The target was a TonB C-terminal domain-containing protein from Hyphomicrobiales.

Its sequence: MPTEGGDELLSYKEIVFGLLERAKQYPQSARERGAHGSAVVSFTLNDAGDLTNVSLLQSSGETDLDIESLALVSRAAPFPRPPLGAQRSFAAEITFGLERND

The starting antibody Fv, numbered sequentially along each chain: VH: EVQLLESGGGVVQPGGSLRLSCAASGFGDDFLISNWVRQAPGRGLEWVSAILETGGSTYYADSVKGRFTISRDNSKNTLYLQMNSLRAEDTAVYYCAKEDDIDSGDDGGIVIAYWGQGTLVTVSS VL: DIVMTQSPLSLPVTPGEPASISCRSSQSLVNLIGKNQLDWYLQKPGQSPQLLIYLASKRASGVPDRFSGSGSGTDFTLKISRVEAEDVGVYYCMQSLQLPYTFGQGTRLEIK

Computed backbone of the complex, before any changes:
Amino acid sequence: MPTEGGDELLSYKEIVFGLLERAKQYPQSARERGAHGSAVVSFTLNDAGDLTNVSLLQSSGETDLDIESLALVSRAAPFPRPPLGAQRSFAAEITFGLERND
Amino acid sequence: EVQLLESGGGVVQPGGSLRLSCAASGFGDDFLISNWVRQAPGRGLEWVSAILETGGSTYYADSVKGRFTISRDNSKNTLYLQMNSLRAEDTAVYYCAKEDDIDSGDDGGIVIAYWGQGTLVTVSS
Amino acid sequence: DIVMTQSPLSLPVTPGEPASISCRSSQSLVNLIGKNQLDWYLQKPGQSPQLLIYLASKRASGVPDRFSGSGSGTDFTLKISRVEAEDVGVYYCMQSLQLPYTFGQGTRLEIK
């Protein structure tokens, strides 16, 4: 839930990125191949928190990692309603590394 | 009102270095991706480099990879392009170009909304 | 890299007449939610580029309605219904689907 004000509150951007991290899953097919990499996704929310645009701005070099990068944004949607004046578009690098994802 | 002003262009010999700056006024957390785009004299536009404003990941055209470094100083609202090992084909006007979101509702998207006036780099012996 | 090809490269037009500029991409520019990541820019003489059209067909703020964009997938068109003197300059299409962003070669529109 987005919050404003106070010493301990997260910004809307921090909430959105936290939701992406919680939704991330290393595809089993990629894990079995030993595939790794980073993709960049860009996305836009309307004032209700629904996705209105999403693109794979940079491929990871692996199709299943790219599919997961887009899928995690879709799984996290709809996002909490953005507060007035909050940033509603995002560009996020999604990293899949083998050393920590076993 | 957002304004972008490039500086640091000039004449340099092949193999030389220059650092370009782009000062933003009215800049804040609204920018998403900052880009350098160049235009050789009498030629078209060529994307050079980008930096994600969140996280700071950097991307480069193959023609400049390993020679150019994009960076940002948040305390000064300034974007940089460090250009090393310059070649004649790097001669161009360099534009700072910043992406922002546009429109609400179902027509939203990310566009290059702001362009500076450009700074000329000439690489000649 | 996605190759963007514009035609024509030079477009002399009589004032008041329509103009049409074609842009073709080497691969589809449709993103996951069905939007075309194709933008059009105008660079007037001595100026930096300015956005005209985004998402293939949406006019940017302040752009006159004589400008319209259309197309989908790999084939896109910018139309000017009635060319005016201030429309002189070089028109570029750009794909914004993926890095590296790539531009067409430009179409120089001039008044005969």

Every structure and binding effect here was predicted by computer, and none was measured.

## Variant 1

First came heavy I110V + light L55F. In CDR-H3, the isoleucine rested against target S89, while the CDR-L2 leucine only grazed target N53. Predicted binding by this variant resembled that of the starting design, which remained the template. The phenylalanine settled against target N53, but the shorter valine eased away from target S89, so a small gain and a small loss may have cancelled.

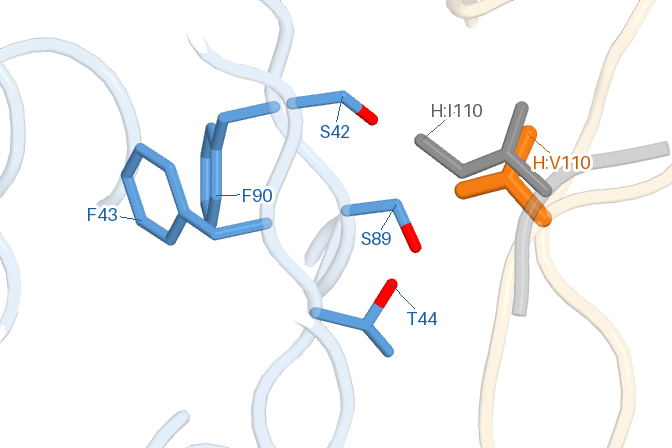
Heavy I110V near target S42, T44 and S89, with the old side chain gray, the new one orange and the target blue. Throughout, dashed lines are the polar contacts of just the one model drawn; only those that persist from model to model count as bonds in the text.

## Variant 2

Both substitutions in heavy D101E + G109S lay in CDR-H3. The aspartate leaned on target S89, and the glycine brushed target T44, N53 and S89. For this variant, the interface was predicted to bind better, and it became the template.

The glutamate reached target Q87 and hydrogen-bonded to the backbone of target R88 and S89, as well as the S89 side chain. The serine's contacts stayed faint. Glutamate's extra methylene probably brought its carboxylate within reach of these donors, though neither substitution was tried alone.

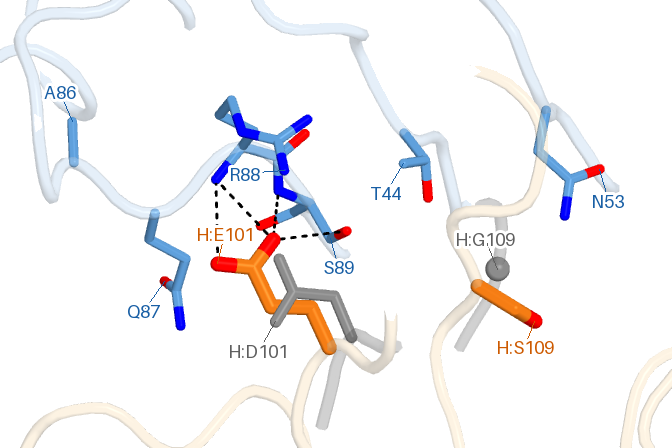
Heavy D101E + G109S with target T44, N53, Q87, R88 and S89.

## Variant 3

Over in CDR-H1, heavy L32F replaced a leucine lying against target Q87 and S89. The prediction for heavy L32F on the target: probable impairment. The ring found no new partners, and the backbone of heavy D30 lost a hydrogen bond to target Q87. Perhaps a rigid aromatic group sat awkwardly here.

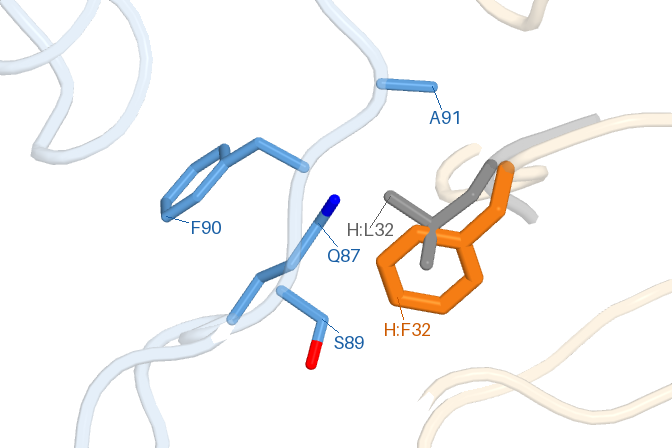
Heavy L32F beside target Q87, S89, F90 and A91.

## Variant 4

Heavy S57L changed a CDR-H2 serine that hydrogen-bonded to target E93. Expected effect on affinity: detrimental. Leucine had no hydroxyl to offer and merely skimmed target V40, while CDR-H1 lost contacts with target Q87 and A91. New contacts elsewhere apparently could not make up for those losses.

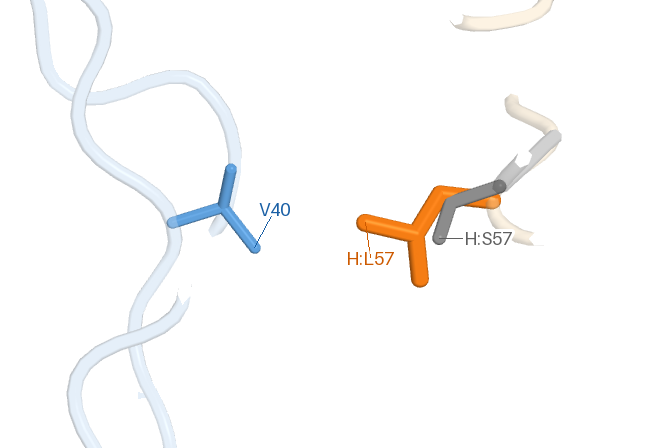
Heavy S57L near target V40, with the old binder laid onto the new pose.

## Variant 5

Light L55V + L97V shortened two leucines, one in CDR-L2 grazing target N53 and one in CDR-L3 grazing target S55, L56 and L57. Modelled binding by this variant trailed far behind that of the template. Light V55 made no lasting contact, and light V97 no longer reached target S55. Such small changes did not explain so large a drop. One or both leucines may have supported neighbouring loops.

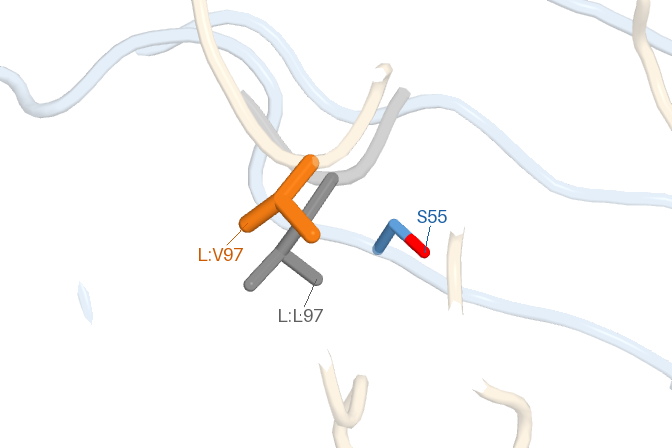
Light L97V beside target S55.

## Variant 6

Back in CDR-H3, heavy I110T put a polar residue where isoleucine rested on target S89. For this variant, the interface was predicted to bind no differently. Like valine earlier, threonine only brushed target S42, T44 and S89, suggesting that close packing here mattered little.

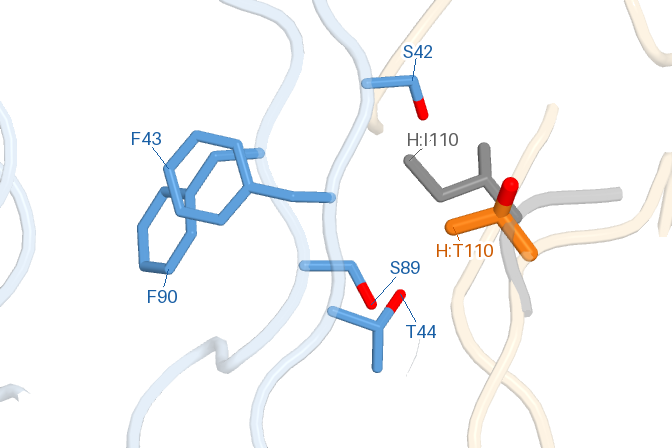
Heavy I110T near target S42, T44 and S89.

## Variant 7

Next was heavy L32M + light Q37V. The leucine lay against target Q87 and S89, and the CDR-L1 glutamine hydrogen-bonded to target S55. The forecast for this pair on the target: a probable wash. Flexible methionine kept the leucine's partners, while valine gave up the hydrogen bond. Light N31 and L32 gained bonds to the backbone of target V54, which may have compensated.

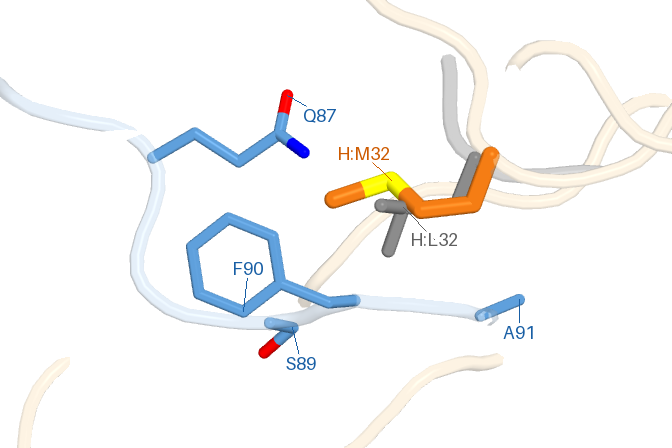
Heavy L32M beside target Q87, S89, F90 and A91.

## Variant 8

Heavy D100S removed a CDR-H3 charge in faint contact with target Q87. Effect on affinity: none expected. The serine had no stable target partner, and heavy D30 lost its backbone bond to target Q87. Neither that bond nor the charge seemed essential.

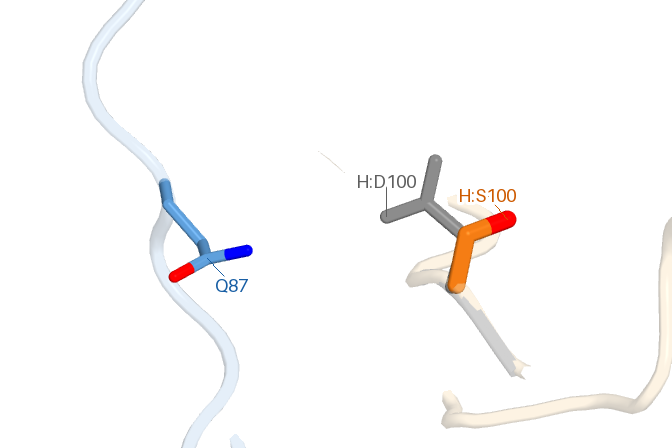
Heavy D100S near target Q87.

## Variant 9

Heavy I33W enlarged a CDR-H1 residue seated on target A91. Computed binding by this variant trailed that of the template. Tryptophan did touch more, adding target S42 and L57, but heavy T54 lost its hydrogen bond to target K13, and heavy D30 and L32 let go of target Q87. The indole likely made room for itself at its neighbours' expense.

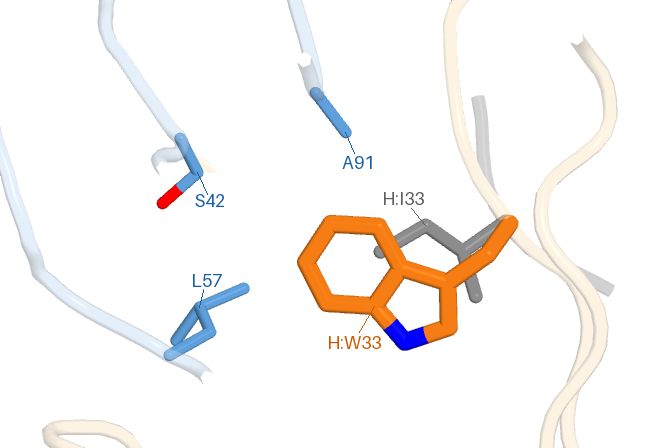
Heavy I33W with target S42, L57 and A91.

## Variant 10

In heavy S109R + light L32I, the outgoing CDR-H3 serine skimmed target T44, N53 and S89, and the CDR-L1 leucine nestled against target V54 and L70. For this variant, the interface was predicted to bind worse. Arginine lay against target N53, and isoleucine kept both hydrophobic partners. However, hydrogen bonds from heavy Y59 to target E93 and from light N31 to target S55 disappeared. Either substitution could have been responsible.

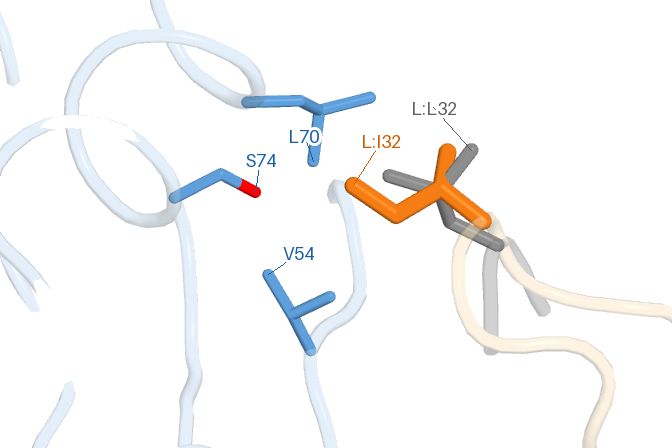
Light L32I with target V54, L70 and S74.

## Variant 11

Light Q98E added a charge in CDR-L3, where glutamine grazed target L56 and L57. Light Q98E on the target, as modelled: a probable wash. The similarly shaped glutamate kept the same glancing contacts, presumably too peripheral for its charge to matter.

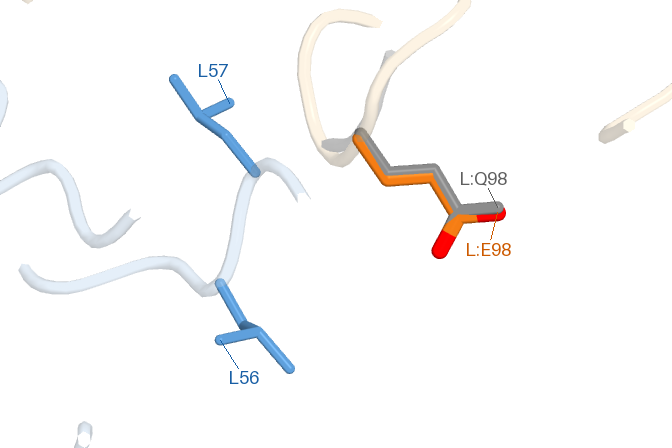
Light Q98E beside target L56 and L57.

## Variant 12

Heavy L52E also introduced glutamate, this time for a CDR-H2 leucine covering target V40. Predicted effect on affinity: strongly detrimental. The glutamate left that valine and just brushed target A91, and heavy T54 came away from target F17. A carboxylate, which is costly to strip of water, probably suited this hydrophobic patch poorly.

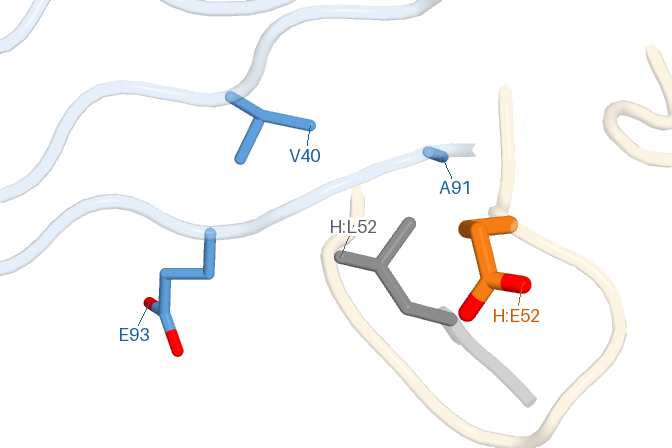
Heavy L52E near target V40, A91 and E93.

## Variant 13

Heavy I33L + G108S altered the isoleucine on target A91 and a CDR-H3 glycine lightly touching target T44 and N53. Predicted binding by this variant fell short of the template's. The leucine slipped off target A91, and heavy L52 shifted there from target V40. The serine's contacts stayed faint, although heavy D103 gained a salt bridge to target R88. Disturbed hydrophobic packing was a plausible cause, but the substitutions were not separated.

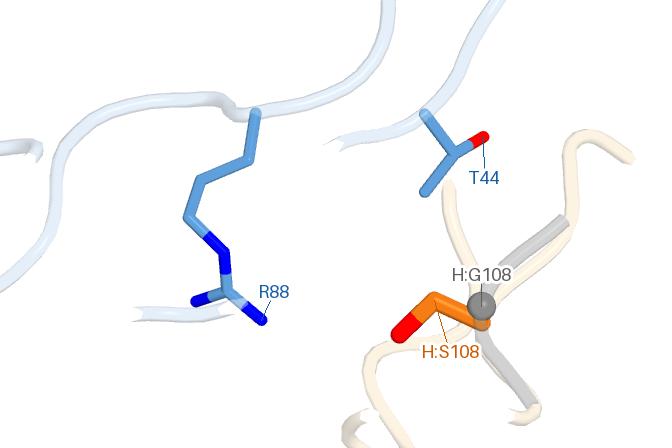
Heavy G108S near target T44 and R88.

## Variant 14

Heavy L52W + light L32M exchanged two leucines, the first on target V40 and the second on target V54 and L70. For this variant, the modelled interface bound far worse. Tryptophan spanned target V40 and A91, but heavy I33 lost target A91 and heavy T54 lost target F17. Methionine held only target L70. Crowding by the indole seemed likely, though the methionine may have contributed.

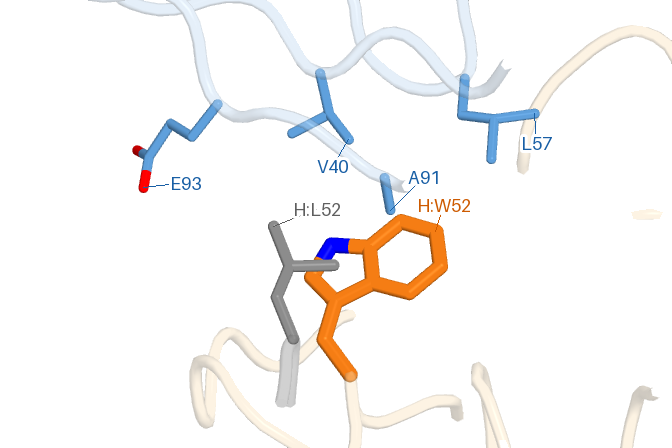
Heavy L52W with target V40, L57, A91 and E93.

## Variant 15

Light K35V replaced a CDR-L1 lysine that hydrogen-bonded to the backbone of target T52. The prediction for light K35V on the target: probable impairment. Valine only grazed target N53, and light L32 lost its packing against target V54. Lysine's reach and terminal amine probably helped tether this loop.

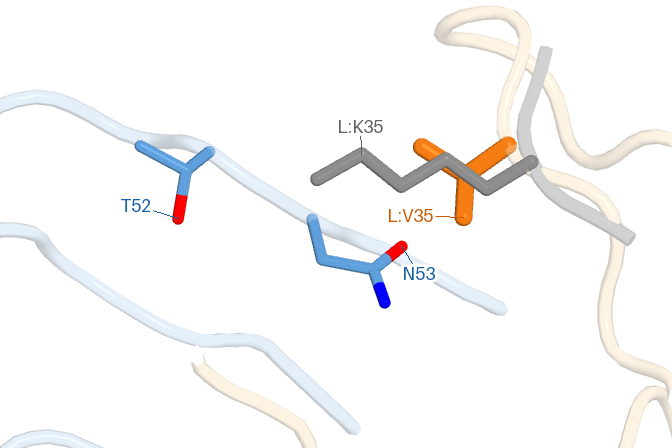
Light K35V near target T52 and N53.

## Variant 16

Light Q37A + Q98E revisited two glutamines, one bonded to target S55 and the other skimming target L56 and L57. Computed effect on affinity: detrimental. Alanine had no lasting target contact, while glutamate kept its faint ones. Since light Q98E alone had been neutral, alanine was the likelier cause. Valine had been tolerated there alongside heavy L32M, so lost bulk may have mattered more than the lost bond.

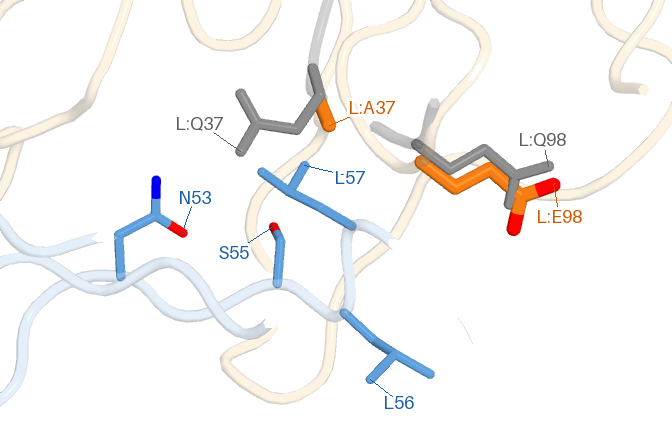
Light Q37A + Q98E with target N53, S55, L56 and L57.

## Variant 17

Heavy L32I moved the branch point of the CDR-H1 side chain lying against target Q87 and S89. Predicted binding by this variant surpassed that of the template, and the substitution was kept. Isoleucine retained both partners and added target F90 and A91. Heavy L52 also gained packing against target A91 and E93, as did heavy S57 against target E93. Branching nearer the backbone apparently fitted this strand better than leucine, methionine or phenylalanine had.

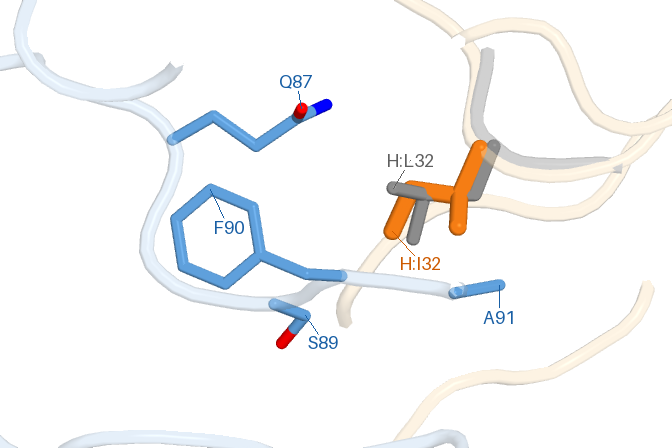
Heavy L32I beside target Q87, S89, F90 and A91.

## What the predictions favored

That variant was the best overall, carrying heavy L32I + D101E + G109S. Its interface was confidently modelled, and its predicted binding was far better than at the start.

Its sequence: VH: EVQLLESGGGVVQPGGSLRLSCAASGFGDDFIISNWVRQAPGRGLEWVSAILETGGSTYYADSVKGRFTISRDNSKNTLYLQMNSLRAEDTAVYYCAKEDEIDSGDDGSIVIAYWGQGTLVTVSS VL: DIVMTQSPLSLPVTPGEPASISCRSSQSLVNLIGKNQLDWYLQKPGQSPQLLIYLASKRASGVPDRFSGSGSGTDFTLKISRVEAEDVGVYYCMQSLQLPYTFGQGTRLEIK

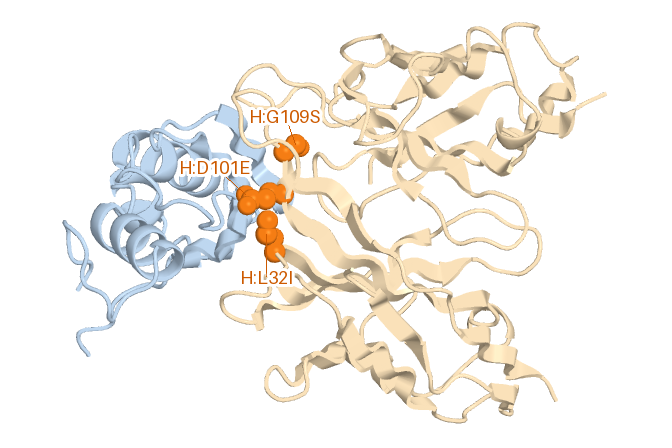
The final complex, with the target pale blue, the binder pale orange and the side chains of heavy L32I + D101E + G109S as orange spheres.

So what did this target want? Along its strand from S89 to E93, and at neighbouring V40, the predictions favored medium-sized aliphatic side chains: isoleucine at heavy 32 and 33, and leucine at heavy 52. Around those they favored polar partners, with heavy S57 and Y59 bonding to target E93 and heavy T54 to target K13. Glutamate at heavy 101, introduced together with heavy S109, reached the backbone of target R88 and S89.

On the light chain, they favored lysine at 35 for the backbone of target T52, and something larger than alanine at 37. Leucines at light 32, 55 and 97 looked worth keeping, though they were changed only in pairs. Light L99 and Y101 held target L57 and were never varied.

Heavy 100, heavy 110 and light 98 tolerated the changes tried. The things to avoid appeared to be aromatic bulk at heavy 32, 33 and probably 52, a negative charge at heavy 52, and hydrophobic replacements for the hydrogen-bond donors at heavy 57 and light 35.